Side-chain substitutions in a nanobody against a Chloroflexota protein

The target is the dinitrogenase iron-molybdenum cofactor biosynthesis domain-containing protein from Chloroflexota bacterium.

Target sequence: MNSRLRKMRIVFGSNDGENIVPDHMGTAEHFYIFDLFEDGSSLLVEKRGNTSPEEEEGVHGDVKKLAVAINIFEDCDVVLGRRGSPNFVRMRDNTGFQPVVTRVASFDGAMSGLARSFDEIFALVERRKRGERPSDIPIVGRGG

Starting nanobody, numbered sequentially along the chain: EVQLVESGGGLVQAGGSLRLSCVASGIIFSLNHMAWYRQPPGNERDWVATIWGKRTYYADSVKGRFTVSRDNAKNTLYLQMNSLEPEDTATYYCWDVFRKIWGQGTLVTVSS

Co-folded model of the target and the binder:
Amino acid sequence: MNSRLRKMRIVFGSNDGENIVPDHMGTAEHFYIFDLFEDGSSLLVEKRGNTSPEEEEGVHGDVKKLAVAINIFEDCDVVLGRRGSPNFVRMRDNTGFQPVVTRVASFDGAMSGLARSFDEIFALVERRKRGERPSDIPIVGRGG
Amino acid sequence: EVQLVESGGGLVQAGGSLRLSCVASGIIFSLNHMAWYRQPPGNERDWVATIWGKRTYYADSVKGRFTVSRDNAKNTLYLQMNSLEPEDTATYYCWDVFRKIWGQGTLVTVSS
Repeated sequence: MNSRLRKMRIVFGSNDGENIVPDHMGTAEHFYIFDLFEDGSSLLVEKRGNTSPEEEEGVHGDVKKLAVAINIFEDCDVVLGRRGSPNFVRMRDNTGFQPVVTRVASFDGAMSGLARSFDEIFALVERRKRGERPSDIPIVGRGG
Repeated sequence: EVQLVESGGGLVQAGGSLRLSCVASGIIFSLNHMAWYRQPPGNERDWVATIWGKRTYYADSVKGRFTVSRDNAKNTLYLQMNSLEPEDTATYYCWDVFRKIWGQGTLVTVSS
């Protein structure tokens, strides 16, 4: 029964449906949403189009970008990307999402890495839900 | 400088209700990711509720009785507390998660 297992909802961006975009997710054509369960199983929840508006400059634009991110994948816990970038740090500091970096590009490899680190990442997600702001950005996946 | 000021605390009998407010003052302020904590007399500060985006989370001890909300136009965070119990007696603090700013607190005393 999946309803009794702890789970995390994961979002990542992709142009080809198999690999995570190499830069920040704002460049992706689609966002892929998965539920990852503590037993290592996963389910695709949804493929969402990237409908983000053009960026506005300044402080006002930063608030609008946060609001758009909240709406597009508001139900997600973890944002998975390929590189720790300044934008990924801004997401850590200015949203409730837990960023995680993967060393591997494929959905399957990245999800396997997340599964191996489930307890650590789940604990970070729970801390964010309690109003904490952990600075950790876990790295998962093995390069080869 | 940004400051958070709580209000609405007071003495109430068990079973009663209170609404706490946390008003942000200073330069332009967004209440995007906020939380309520409470510190019972002689105890450590405990998490009560969190709001960020459209999502809300509650400690098990307050689920169904407390509701967190916000009004960004008024720079105000609210905590509606219903069915109060003596165990809810504490100083209540609002917390801006991203800016790491605490309010000064408002005392709630629930008498049996």

All structures and binding effects here are computed predictions, not experimental measurements.

1. The first variant changes the binder's Arg55 to Lys in CDR2 and Phe98 to Leu in CDR3. By the model's reckoning, it binds more weakly than the starting design, which remains the current lead. Lys55 keeps the salt bridge to target Asp77 and the hydrogen bond to the Cys76 backbone, and now touches Asp75, but loses the bond to the Glu74 backbone. Leu98 still rests on target Asn94, trading packing against Thr95 and Arg133 for a backbone hydrogen bond to Arg133. Either substitution could be responsible.

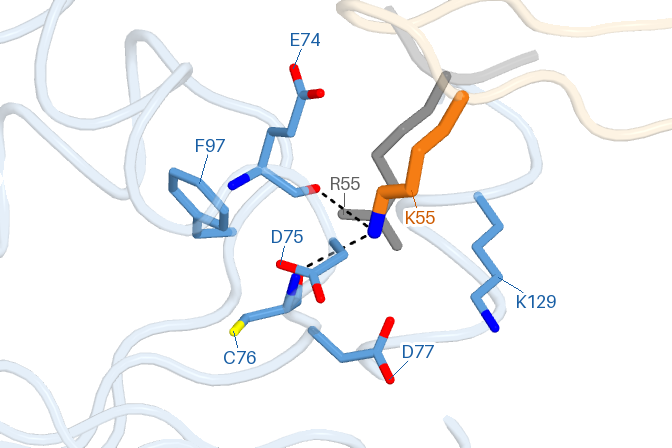
Arg55 to Lys near target Glu74, Asp75, Cys76 and Asp77, with the old side chain gray, the new one orange and target residues blue. Dashes in these pictures mark polar contacts in a single prediction; the text goes by what most predictions agree on, which may be fewer bonds.

2. Gly53 to Asp in CDR2 is paired with Val97 to Pro in CDR3. The predicted outcome is a large loss of engagement. Gly53 has no steady partner, whereas Val97 lies against target Gly131 and Arg133 and hydrogen-bonds to Arg133 through its backbone. The variant cannot be placed reliably on the target. Proline lacks an amide hydrogen and might disrupt that backbone pairing, but the new aspartate could also contribute.

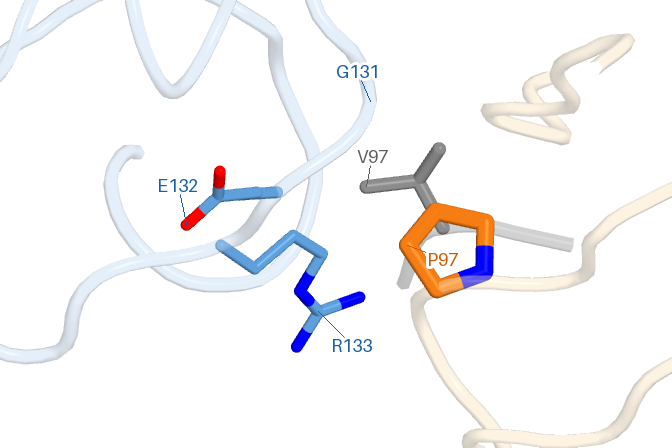
Val97 to Pro beside target Gly131, Glu132 and Arg133.

3. The Tyr57 to Thr variant, altered in CDR2, is predicted to perform far worse than the current lead. Tyr57 lies against Lys129 in a target helix, and with threonine no convincing binding arrangement emerges. An aromatic ring can cover the long hydrocarbon stem of a lysine, which threonine is probably too short to do.

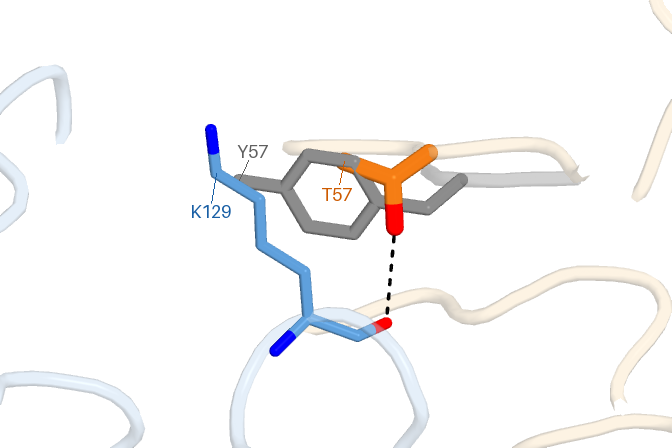
Tyr57 to Thr beside target Lys129.

4. Trp95 to Ser and Phe98 to Thr, both in CDR3, together place below the current lead in the prediction. Trp95 hydrogen-bonds to the backbone of target Gly131, while serine makes no lasting contact. Thr98 touches target Asn94 and hydrogen-bonds to Arg133, but lacks the ring's broader packing. Binder Lys100 also no longer sits near the like-charged Arg133. The smaller side chains may leave the interface underfilled, though their effects cannot be separated.

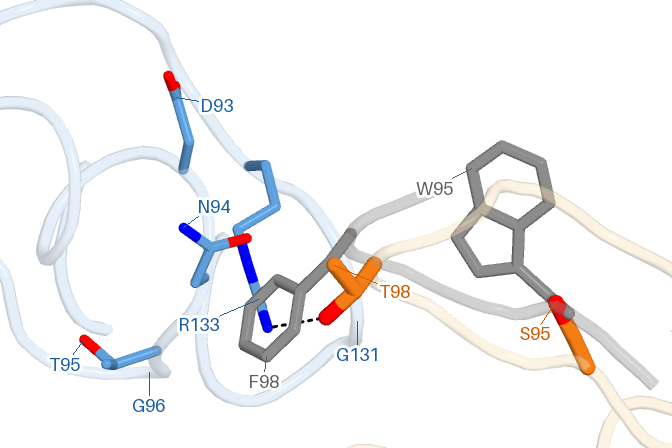
Trp95 to Ser and Phe98 to Thr near target Asn94, Thr95, Gly131 and Arg133.

5. Changing Trp52 to Glu in CDR2 gives, by the model's reckoning, a much weaker binder than the current lead. The tryptophan spreads across Thr95, Gly96 and Phe97 in a target loop, and the variant has no dependable pose. A flexible, charged glutamate is probably a poor replacement for that broad, flat surface.

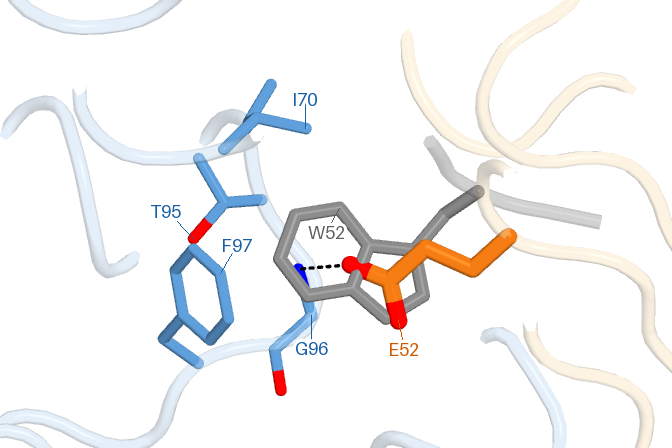
Trp52 to Glu near target Ile70, Thr95, Gly96 and Phe97.

6. For Val97 to Leu, the computed outcome is a large loss. Valine's fit against target Gly131 and Arg133 gives way to an uncertain complex. Leucine is also hydrophobic, so the likely issue is shape: it reaches farther and branches farther from the backbone.

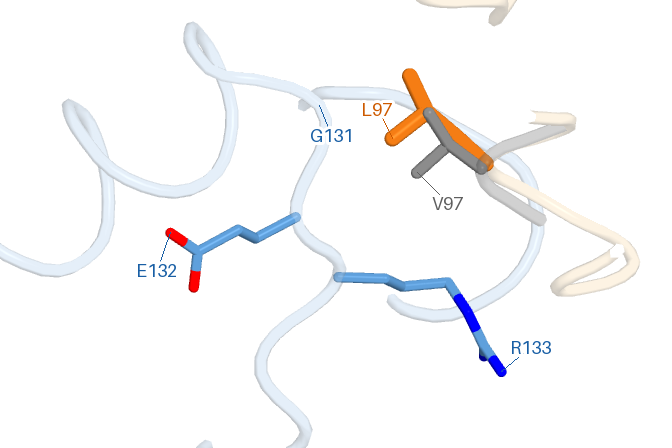
Val97 to Leu, overlaid on the earlier design's pose, beside target Gly131, Glu132 and Arg133.

7. The Val97 to Tyr variant is expected to perform far worse than the current lead. The model finds no trustworthy placement with this large ring in place of the valine that meets target Gly131 and Arg133. Taken with leucine and proline, this suggests that the position needs a compact side chain and a backbone free to hydrogen-bond.

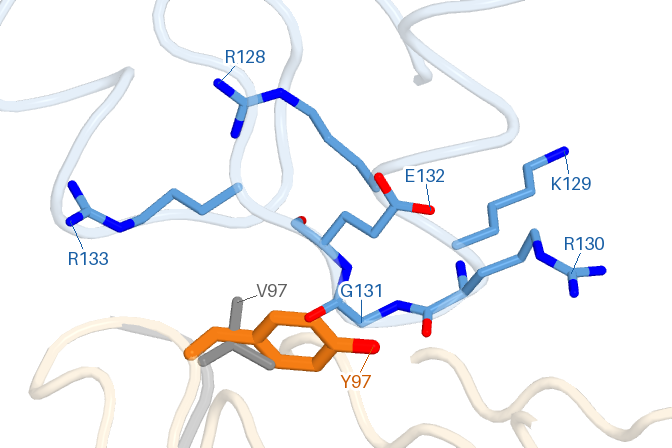
Val97 to Tyr, overlaid on the earlier design's pose, along target Arg128 through Arg133.

8. Modelling places Gly53 to Asn above the current lead, and the substitution is carried forward. Where glycine makes no steady contact, asparagine reaches Ile70 in a target helix. Binder Arg55 also gains a hydrogen bond to the backbone of target Asp75. A small neutral side chain seems to extend the CDR2 contact surface. The earlier aspartate came with Pro97, so it does not show whether charge is tolerated here.

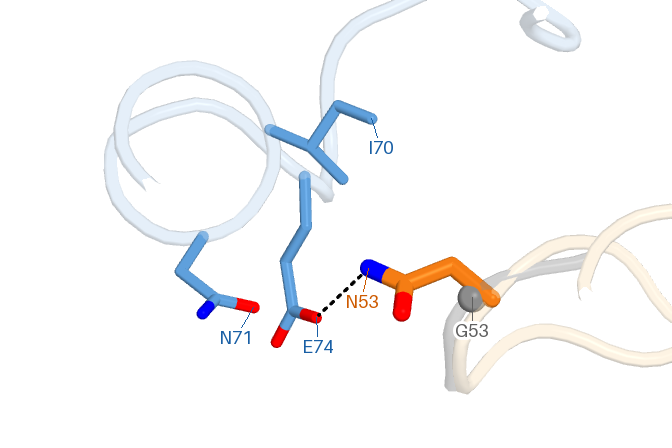
Gly53 to Asn near target Ile70, Asn71 and Glu74.

9. His33 to Ala in CDR1 yields a far weaker binder than the current lead, as the model judges it. Histidine only grazes target Thr95, Gly96 and Arg128. Alanine has no steady contact, and binder Trp52 loses the packing against target Ile70 that it has in the current lead. These modest changes hardly explain so large a drop, although the ring may fill space that supports its neighbours.

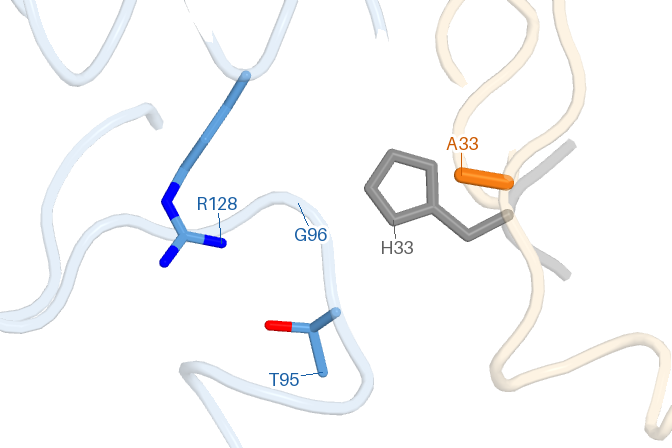
His33 to Ala near target Thr95, Gly96 and Arg128.

10. Phe98 to Ile is combined with Lys100 to Arg in CDR3. The predicted outcome is improved engagement, and both join the current lead. Ile98 keeps the packing on target Asn94, though the backbone hydrogen bond from position 98 to Arg133 is absent in this variant. Where Lys100 leans on target Arg133, Arg100 hydrogen-bonds to its backbone, with the positive charges still close. That bond may help, but neither substitution is tested alone.

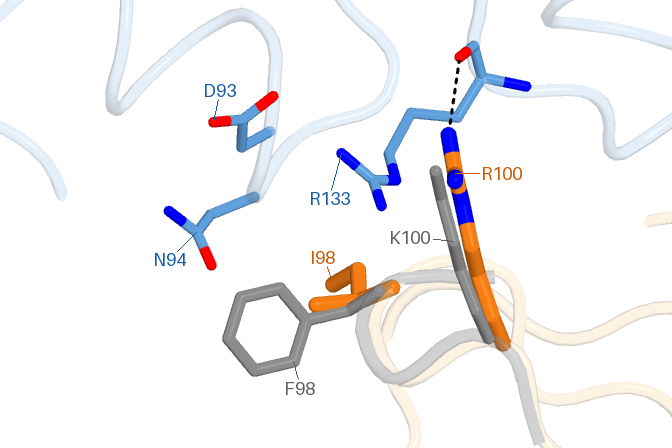
Phe98 to Ile and Lys100 to Arg near target Asp93, Asn94 and Arg133.

11. The Lys54 to Arg variant, altered in CDR2, is predicted to perform on par with the current lead, so Lys54 stays. Both side chains touch target Glu74, and arginine adds a salt bridge to it. Such a bridge often gains little, perhaps because both charged groups must give up favorable interactions with water.

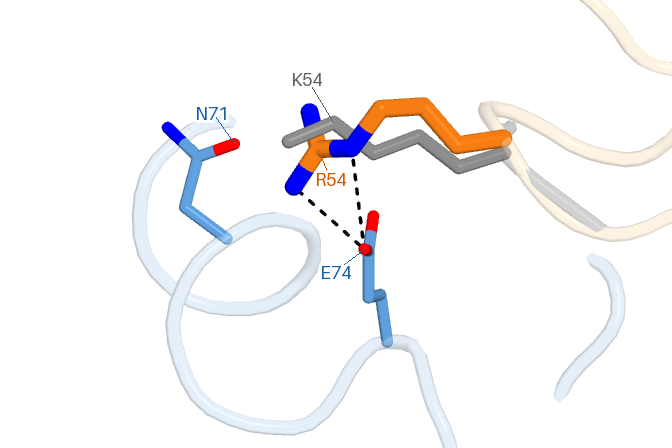
Lys54 to Arg near target Asn71 and Glu74.

12. Ile98 to Leu with Arg100 to Tyr is computed to rank below the current lead. Leu98 touches target Asp93 and Thr95 as well as Asn94, and its backbone bonds to Arg133. Tyr100 keeps the bond to the Arg133 backbone, packs against that residue and removes the like-charge pairing. Elsewhere, binder His33 bonds to the target's Arg128 backbone and binder Val97 reaches Glu132, while binder Trp52 leaves Ile70. The contacts do not readily explain the loss, a reminder that more of them need not be better.

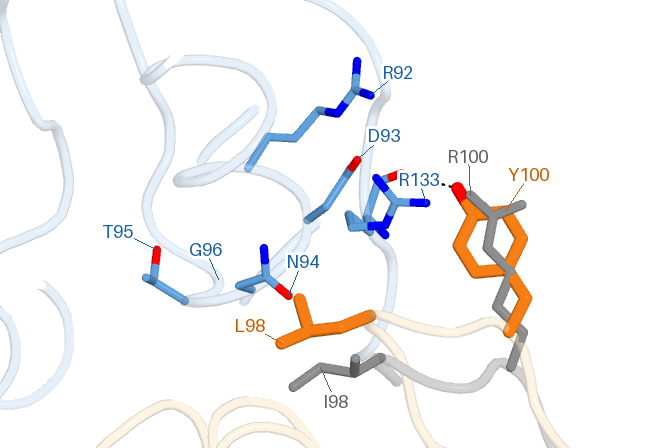
Ile98 to Leu and Arg100 to Tyr near target Asp93, Asn94, Thr95 and Arg133.

13. Ile98 to Leu alone is, by the model's reckoning, a weaker binder than the current lead. Both isomers rest on target Asn94, so the contacts offer no explanation. Isoleucine's branching next to the backbone may suit the CDR3 conformation better. Leucine is therefore enough to cause a loss, and the previous result need not count against Tyr100.

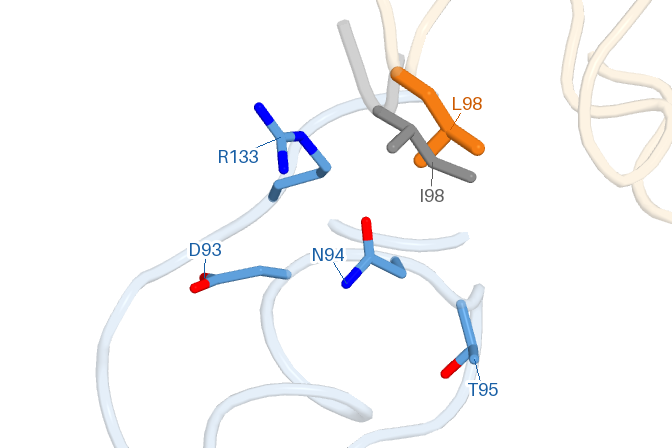
Ile98 to Leu near target Asp93, Asn94, Thr95 and Arg133.

14. For His33 to Tyr, the predicted outcome is an improvement, and this variant becomes the current lead. In place of histidine's glancing contacts, tyrosine packs against target Thr95 and Gly96 and hydrogen-bonds to the backbones of Arg128 and Glu132. Binder Trp47 gains packing on target Lys129, binder Asn53 regains Ile70, and binder Val97 recovers its backbone bond to Arg133. The longer, hydroxyl-tipped ring appears to bridge two target segments, filling space that alanine would leave empty.

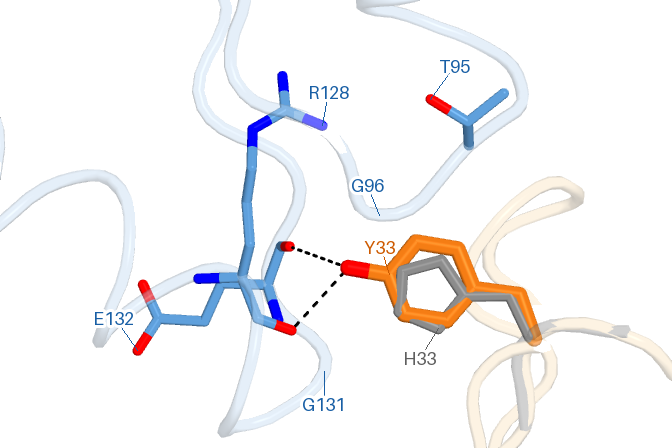
His33 to Tyr near target Thr95, Gly96, Arg128 and Glu132.

15. Thr50 to Ile in CDR2 is combined with Val97 to Tyr. The variant is predicted to perform far worse than the current lead. Thr50 touches target Lys129 and hydrogen-bonds to the Lys129 and Gly131 backbones, while Val97 fits against Gly131 and Arg133. With both replaced, no reliable complex emerges. Isoleucine lacks threonine's hydroxyl, but Tyr97 is already damaging alone, so the cost at position 50 is unknown.

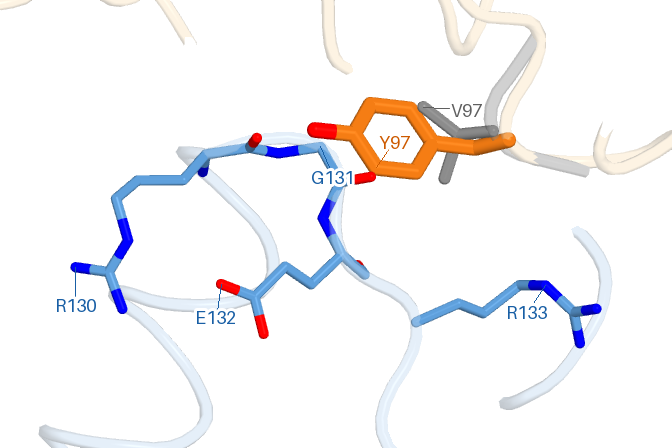
Val97 to Tyr, overlaid on the earlier design's pose, beside target Arg130 through Arg133.

The best design overall carries Gly53 to Asn, Phe98 to Ile, Lys100 to Arg and His33 to Tyr. It is predicted to bind far better than the start, with a confidently modelled interface.

Final sequence: EVQLVESGGGLVQAGGSLRLSCVASGIIFSLNYMAWYRQPPGNERDWVATIWNKRTYYADSVKGRFTVSRDNAKNTLYLQMNSLEPEDTATYYCWDVIRRIWGQGTLVTVSS

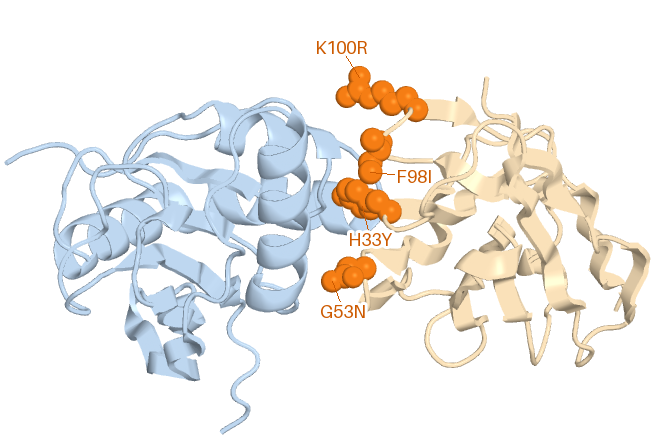
The whole final complex, with the target pale blue, the binder pale orange and side chains that differ from the start as orange spheres.

The predictions favor a binder that hydrogen-bonds to the target backbone from Arg128 to Arg133 while covering Asn94 to Phe97 and reaching Ile70. Binder Tyr33 serves both segments with its ring and hydroxyl. Framework Tyr37 and Trp47, along with Thr50, Trp95 and Arg100, supply further bonds to that backbone. For packing, the favored binder side chains are aromatic at 52 and 57, a small neutral asparagine at 53, and beta-branched at 97 and 98, valine and isoleucine respectively.

The predictions argue against shrinking binder positions 33 or 57, putting an acid at 52, enlarging Val97 or using leucine at 98. An added salt bridge from position 54 brings no evident gain, so close fit and backbone hydrogen bonding appear to matter more than extra charge pairing.